Interviewer: How does a small helical protein grip a surface where exposed aromatic rings sit among acidic and polar side chains? The target is an ester cyclase from a Chloroflexota bacterium, and the binder has 74 residues.

Target: MDLFIRQLVDAWNSHDFDQITLLYDADYRGYDVALARPQQGIADLHYTLAVYWQAFPDLHFTAEQFVFDGEQLALFWRATGTHRGTFLHIPATGHTIEVHGAAHHRLRNRKIVQSLYVWDTAGLLRSLKLLPELST

Starting binder: DDSFAASFSDEDLRIIAEIKAGKKSEDEVKRLVRQMSPRRFSQFAYAVVEYGVLAKLDGADARAFFAFIERLRR

Designer: It has to cover the rings while leaving polar groups with partners or water. All structures and outcomes here are computed, with no measurement behind them.

Initially, binder helix 3 lays F41 and A45 on target F17, Y46 on target W53 and Q54, and V49 on target Y47, A50 and V51. Helix 4 adds R63, F66 and E70.

Interviewer: What happens with the binder changes D2E, S42A, Y46R and E50F?

Designer: Predicted affinity falls sharply, and no reliable pose emerges. A42 lacks the hydroxyl that bonded to the backbone of target H15, and R46 puts a charge where a ring sat, but neither can be singled out.

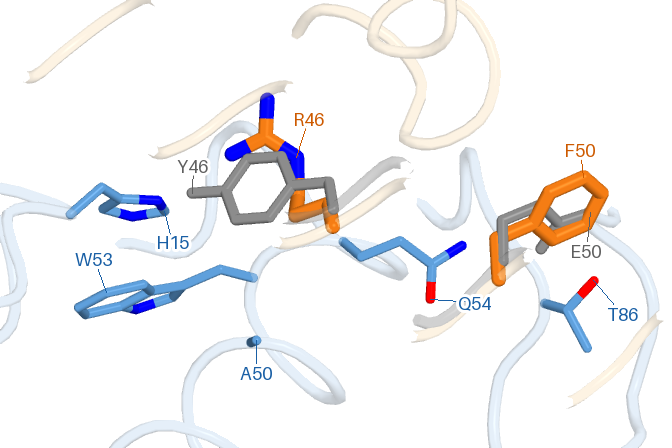
Y46R and E50F overlaid on the earlier pose near target W53, Q54 and T86, with old side chains gray, new ones orange and target residues blue. Dashes in these pictures mark polar contacts in a single prediction; the description keeps to bonds found in a majority of the models.

Interviewer: And P38K, Y46F and V49I?

Designer: They are predicted to weaken binding. K38 forms salt bridges with target D16 and D18, F46 additionally reaches target A50, and I49 keeps valine's partners. These contacts leave the decline unexplained.

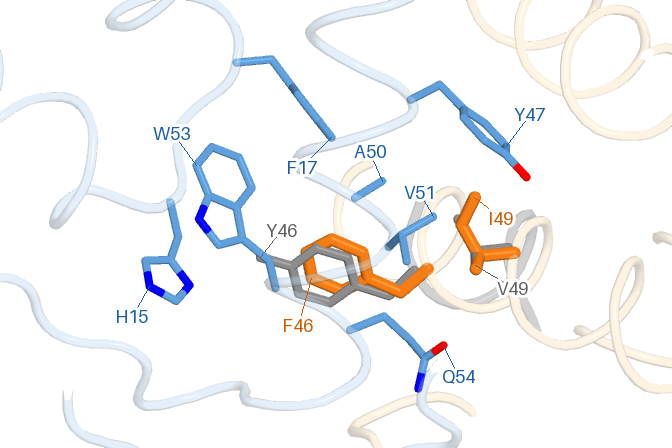
V49I and Y46F beside target Y47, A50, V51 and W53.

Interviewer: What about D1G, R63L and F66W?

Designer: That variant underperforms in silico. L63 escapes the like charge of target R37, while W66 bonds to the backbone of target A43 but leaves target F17. The larger ring may fit less well, though it isn't tested alone.

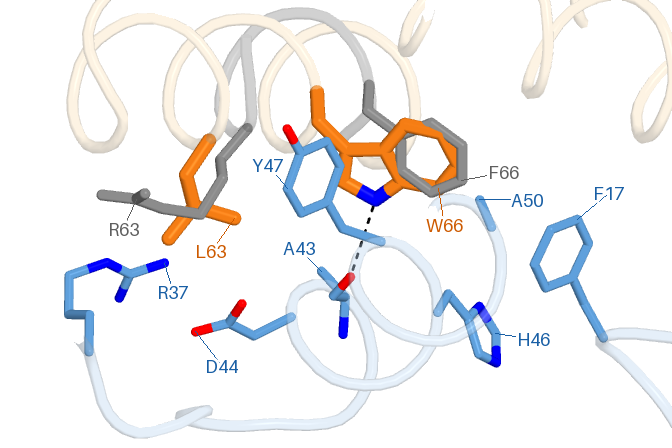
F66W and R63L near target F17, R37, H46 and Y47.

Interviewer: R39K by itself?

Designer: Predicted affinity holds steady. Neither side chain engages the target consistently. Binder F66 slips off target F17, apparently at little cost.

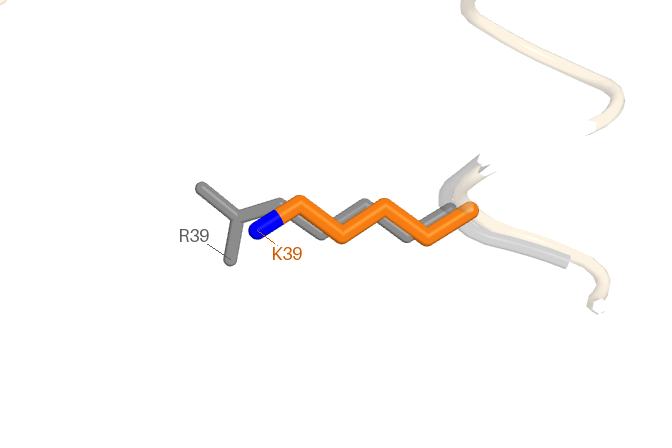
R39K, with no target residue near enough to draw.

Interviewer: How do S3A, Y46Q, A47L and E70L fare?

Designer: They leave predicted binding about level. Q46 keeps tyrosine's partners, and L70 gives up a hydrogen bond to target H46 but still rests against it. Binder positions 3 and 47 make no lasting contact.

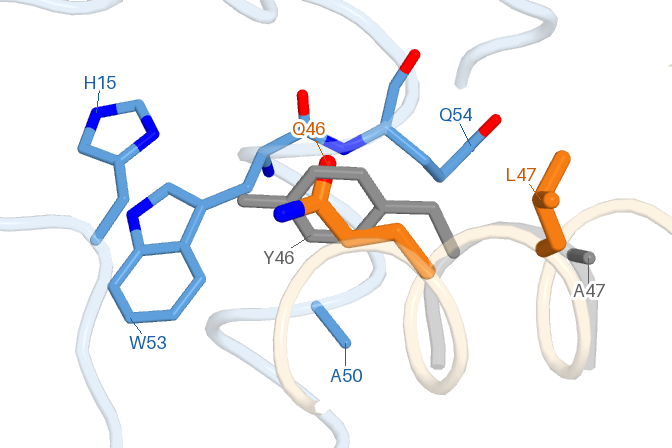
Y46Q and A47L near target A50, W53 and Q54.

Interviewer: Suppose we combine Y46F, R63F and F66L.

Designer: That is expected to reduce affinity greatly, leaving no trustworthy pose. F66 sat among target F17, H46, Y47 and A50, and leucine may underfill that space, but either other change could be responsible.

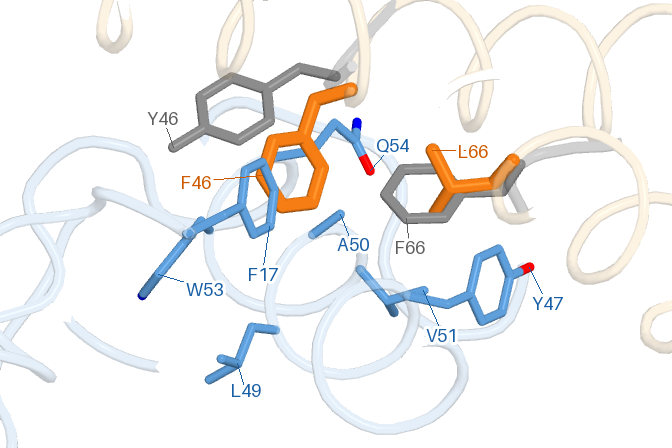
Y46F and F66L overlaid on the earlier pose near target F17, Y47 and W53.

Interviewer: Then F4L, F41L, A45I and R74Y?

Designer: Predicted affinity drops steeply, and the binder's placement is uncertain. F4 lay on target P57 and R84, and both F41 and A45 on target F17. Reshaping two neighbours of one ring may be too disruptive.

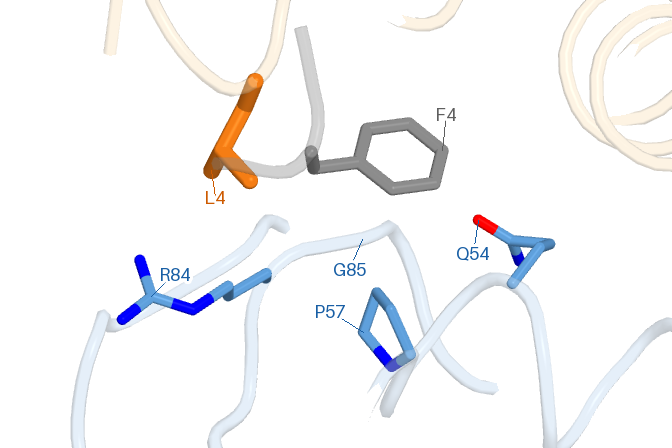
F4L near target P57 and R84.

Interviewer: What does E50I do alone?

Designer: It is predicted to weaken binding drastically, with no dependable pose. E50 only grazed target Q54 and T86, so its contacts hardly explain this. Perhaps that polar edge suits a long polar side chain better than a branched hydrocarbon.

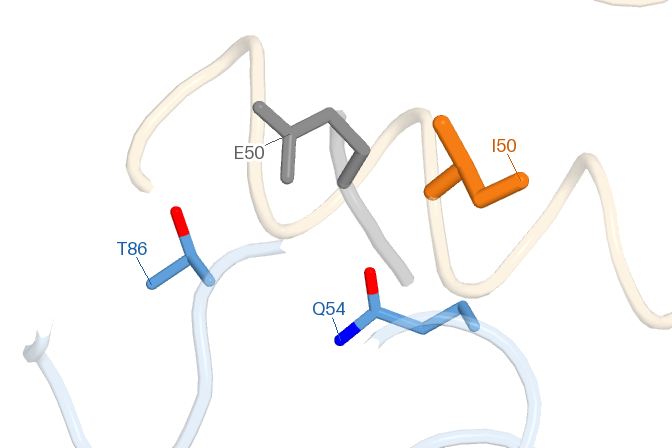
E50I beside target Q54 and T86.

Interviewer: And F41L alone?

Designer: Predicted affinity falls. Leucine loses phenylalanine's contact with target F17, and binder F66 lets go of it too, although E50 gains a hydrogen bond to target Q54. Position 41 seems to need the ring's reach.

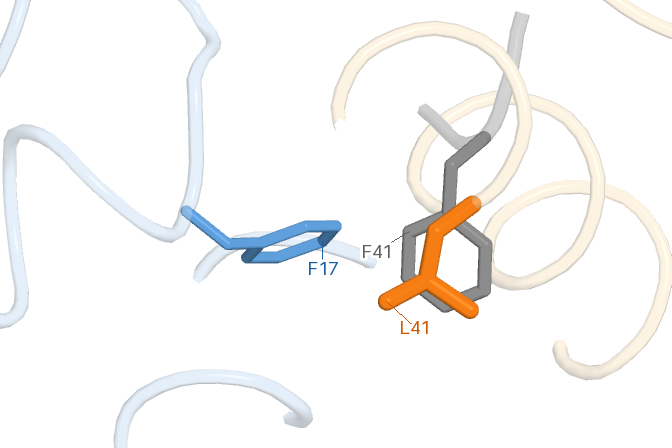
F41L beside target F17.

Interviewer: How about V53I?

Designer: The two are about even in silico. The extra carbon turns a glancing touch on target T86 into real packing, without evident benefit.

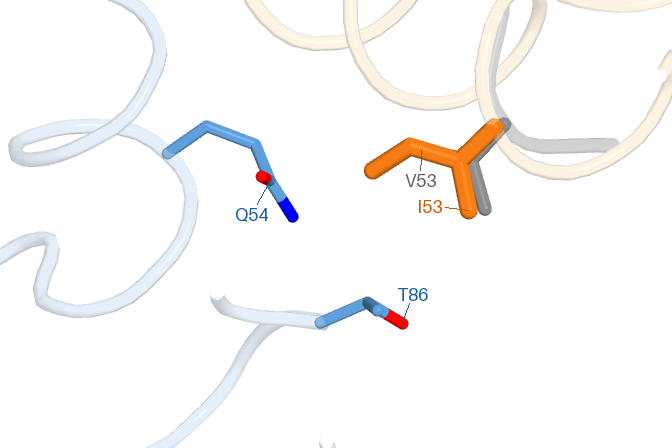
V53I near target Q54 and T86.

Interviewer: What follows from F4Q, R63K and A67I?

Designer: Little change in affinity is expected. K63 and binder R74 form salt bridges with target D44 and D18 respectively, and I67 meets target A43, while Q4 loses most of phenylalanine's contact. Gains and losses may cancel. The starting design remains the current lead.

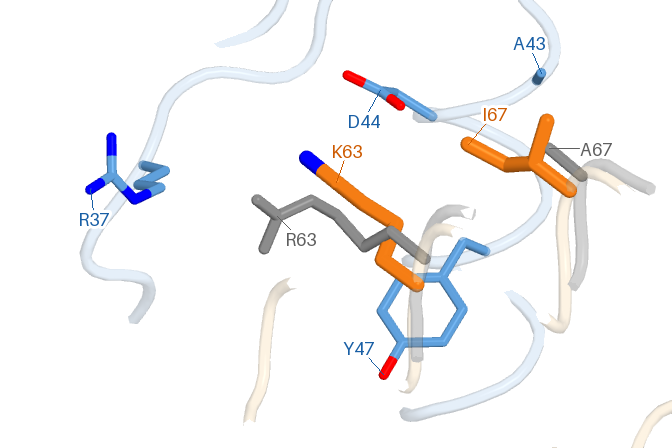
R63K and A67I near target R37, A43, D44 and Y47.

Interviewer: What if Y46Q comes alone?

Designer: It is predicted to strengthen binding, and becomes the current lead. Glutamine still lies against target W53 and Q54, binder E50 gains a hydrogen bond to that Q54, and F66 leaves target F17. A slimmer residue may let the helix settle better. Its companions in the earlier step may have masked the benefit.

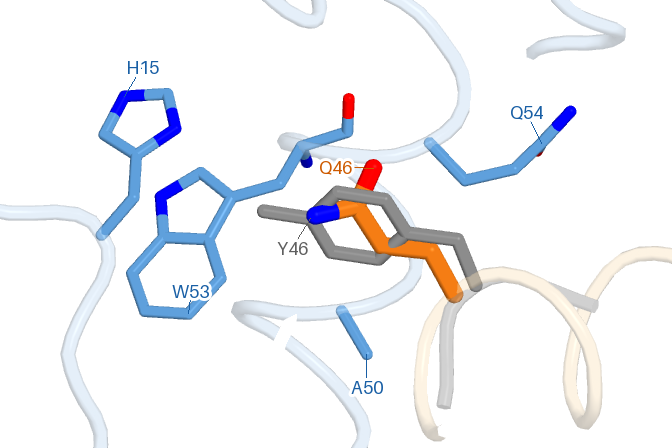
Y46Q beside target W53 and Q54.

Interviewer: From there, F8Y, A45G and R73Y?

Designer: The variant underperforms badly in silico, with no credible pose. F8 and R73 only brushed the target. Glycine removes the methyl on target F17 and can loosen a helix, making it a plausible but unproven culprit.

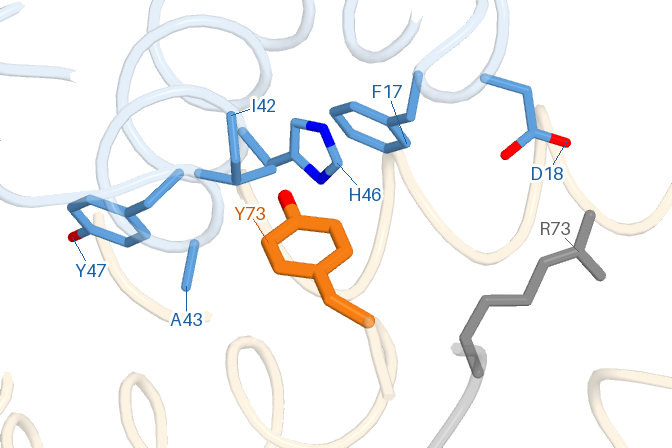
R73Y overlaid on the earlier pose near target F17, D18 and H46.

Interviewer: And S3E, F4E and E70L?

Designer: Predicted affinity hardly moves, so the current lead stays. E4 loses phenylalanine's contact, by now with target D58, and L70 again gives up the hydrogen bond to target H46. Neither interaction looks essential.

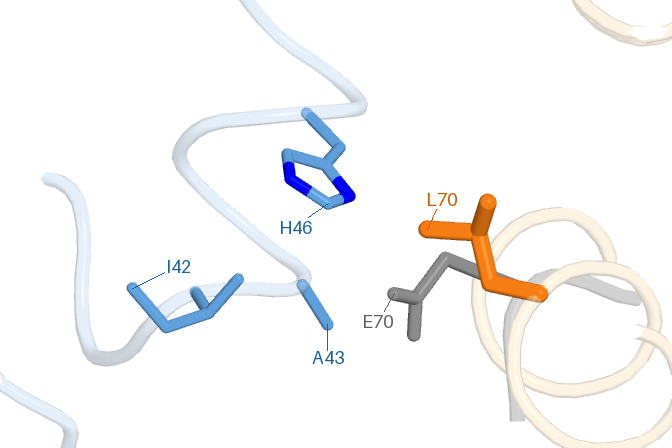
E70L near target A43 and H46.

Interviewer: What comes of P38S, S42T, Q46V and V53N?

Designer: They are expected to enhance affinity, and all four enter the current lead. S38 hydrogen-bonds to target D16 and D18, where proline had no donor. T42 trades serine's bond to the target H15 backbone for one to the F17 backbone, and nestles against target D16, F17 and W53. V46 adds target A50, N53 bonds to target Q54, and F66 regains target F17. The credit belongs to the set.

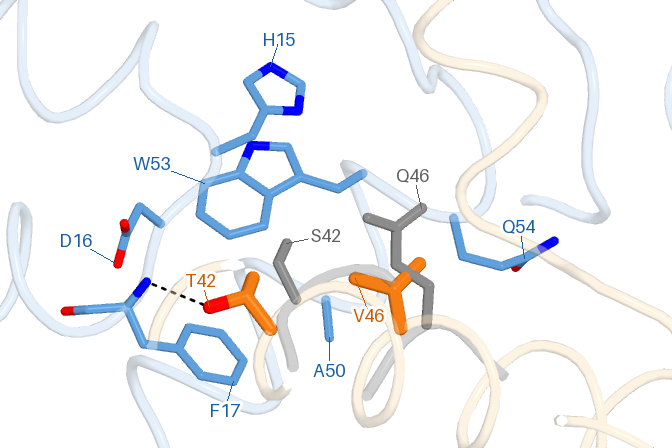
S42T and Q46V near target D16, F17, A50, W53 and Q54.

Interviewer: How about A45S, V49A, E50D and R63F?

Designer: Predicted affinity plunges, and the pose is unresolved. A49 and D50 shorten side chains that reached target Q54, S45 puts a hydroxyl by target F17, and F63 replaces a charge beside target Y47. Any could contribute.

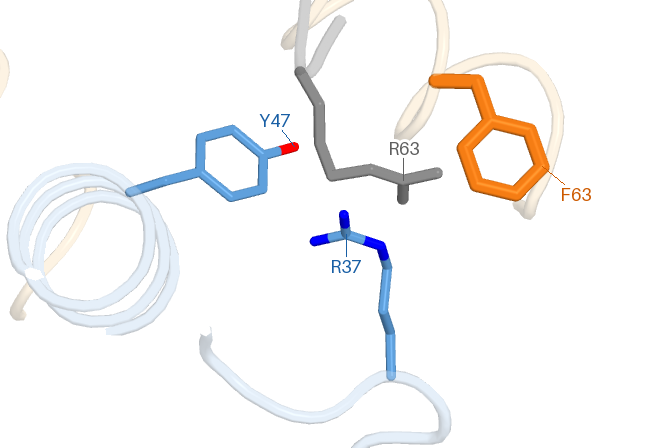
R63F overlaid on the earlier pose near target R37 and Y47.

Interviewer: And E50R, D58S and A60D?

Designer: This variant outperforms the current lead in silico and replaces it. R50 hydrogen-bonds to target Q54 and the backbone of target R84, although N53 loses its own bond to Q54. D60, previously an alanine out of contact, forms a salt bridge with target R37, while S58 stays clear. Both new charges plausibly help, but neither is isolated.

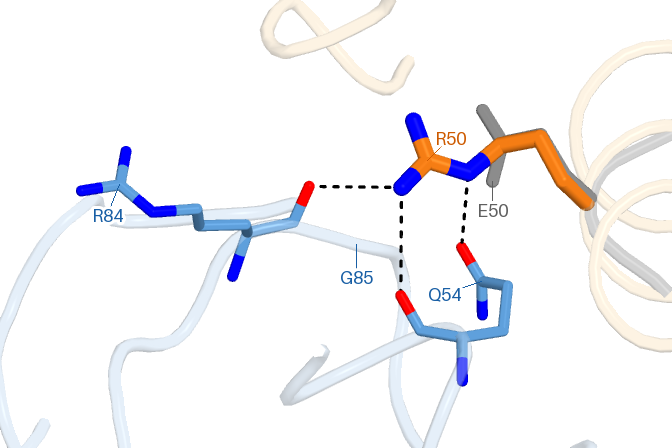
E50R near target Q54, R84 and G85.

Interviewer: Where does that leave the binder?

Designer: That design is the best overall, with a confidently modelled interface and much stronger predicted binding than the start. It carries P38S, S42T, Y46V, E50R, V53N, D58S and A60D.

Final binder: DDSFAASFSDEDLRIIAEIKAGKKSEDEVKRLVRQMSSRRFTQFAVAVVRYGNLAKLSGDDARAFFAFIERLRR

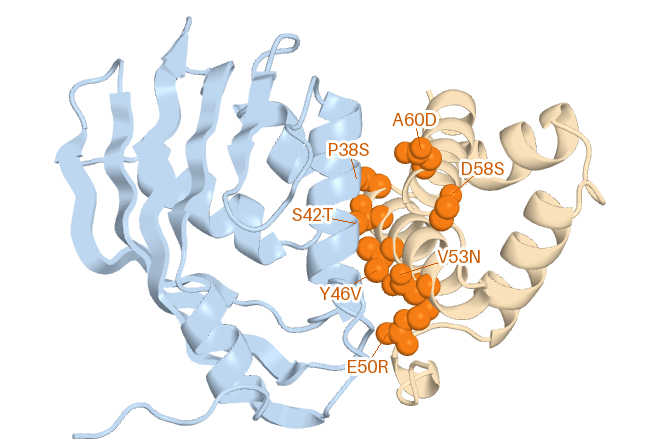
The final complex, with the target pale blue, the binder pale orange and side chains differing from the start as orange spheres.

Interviewer: So what does this target want?

Designer: The predictions favor a hydrophobic centre: binder F41 and A45 on target F17, V49 on target Y47, A50 and V51, and F66 among the target's rings. Beside target W53, position 46 does well with glutamine or, alongside other changes, valine.

Around that centre they favor matched polar groups, though these arrived in combinations: small hydroxyl residues at 38 and 42 by target D16 to D18, a long polar residue at 50 by target Q54, and aspartate at 60 opposite target R37. Binder R63 ends up paired with target D44, and positions 4, 39 and 70 look tolerant.

The clearest changes to avoid are leucine at 41 and isoleucine at 50. Replacing A45 or F66 is also suspect, on evidence from combined changes only. Extra contacts, even salt bridges, do not guarantee higher predicted affinity.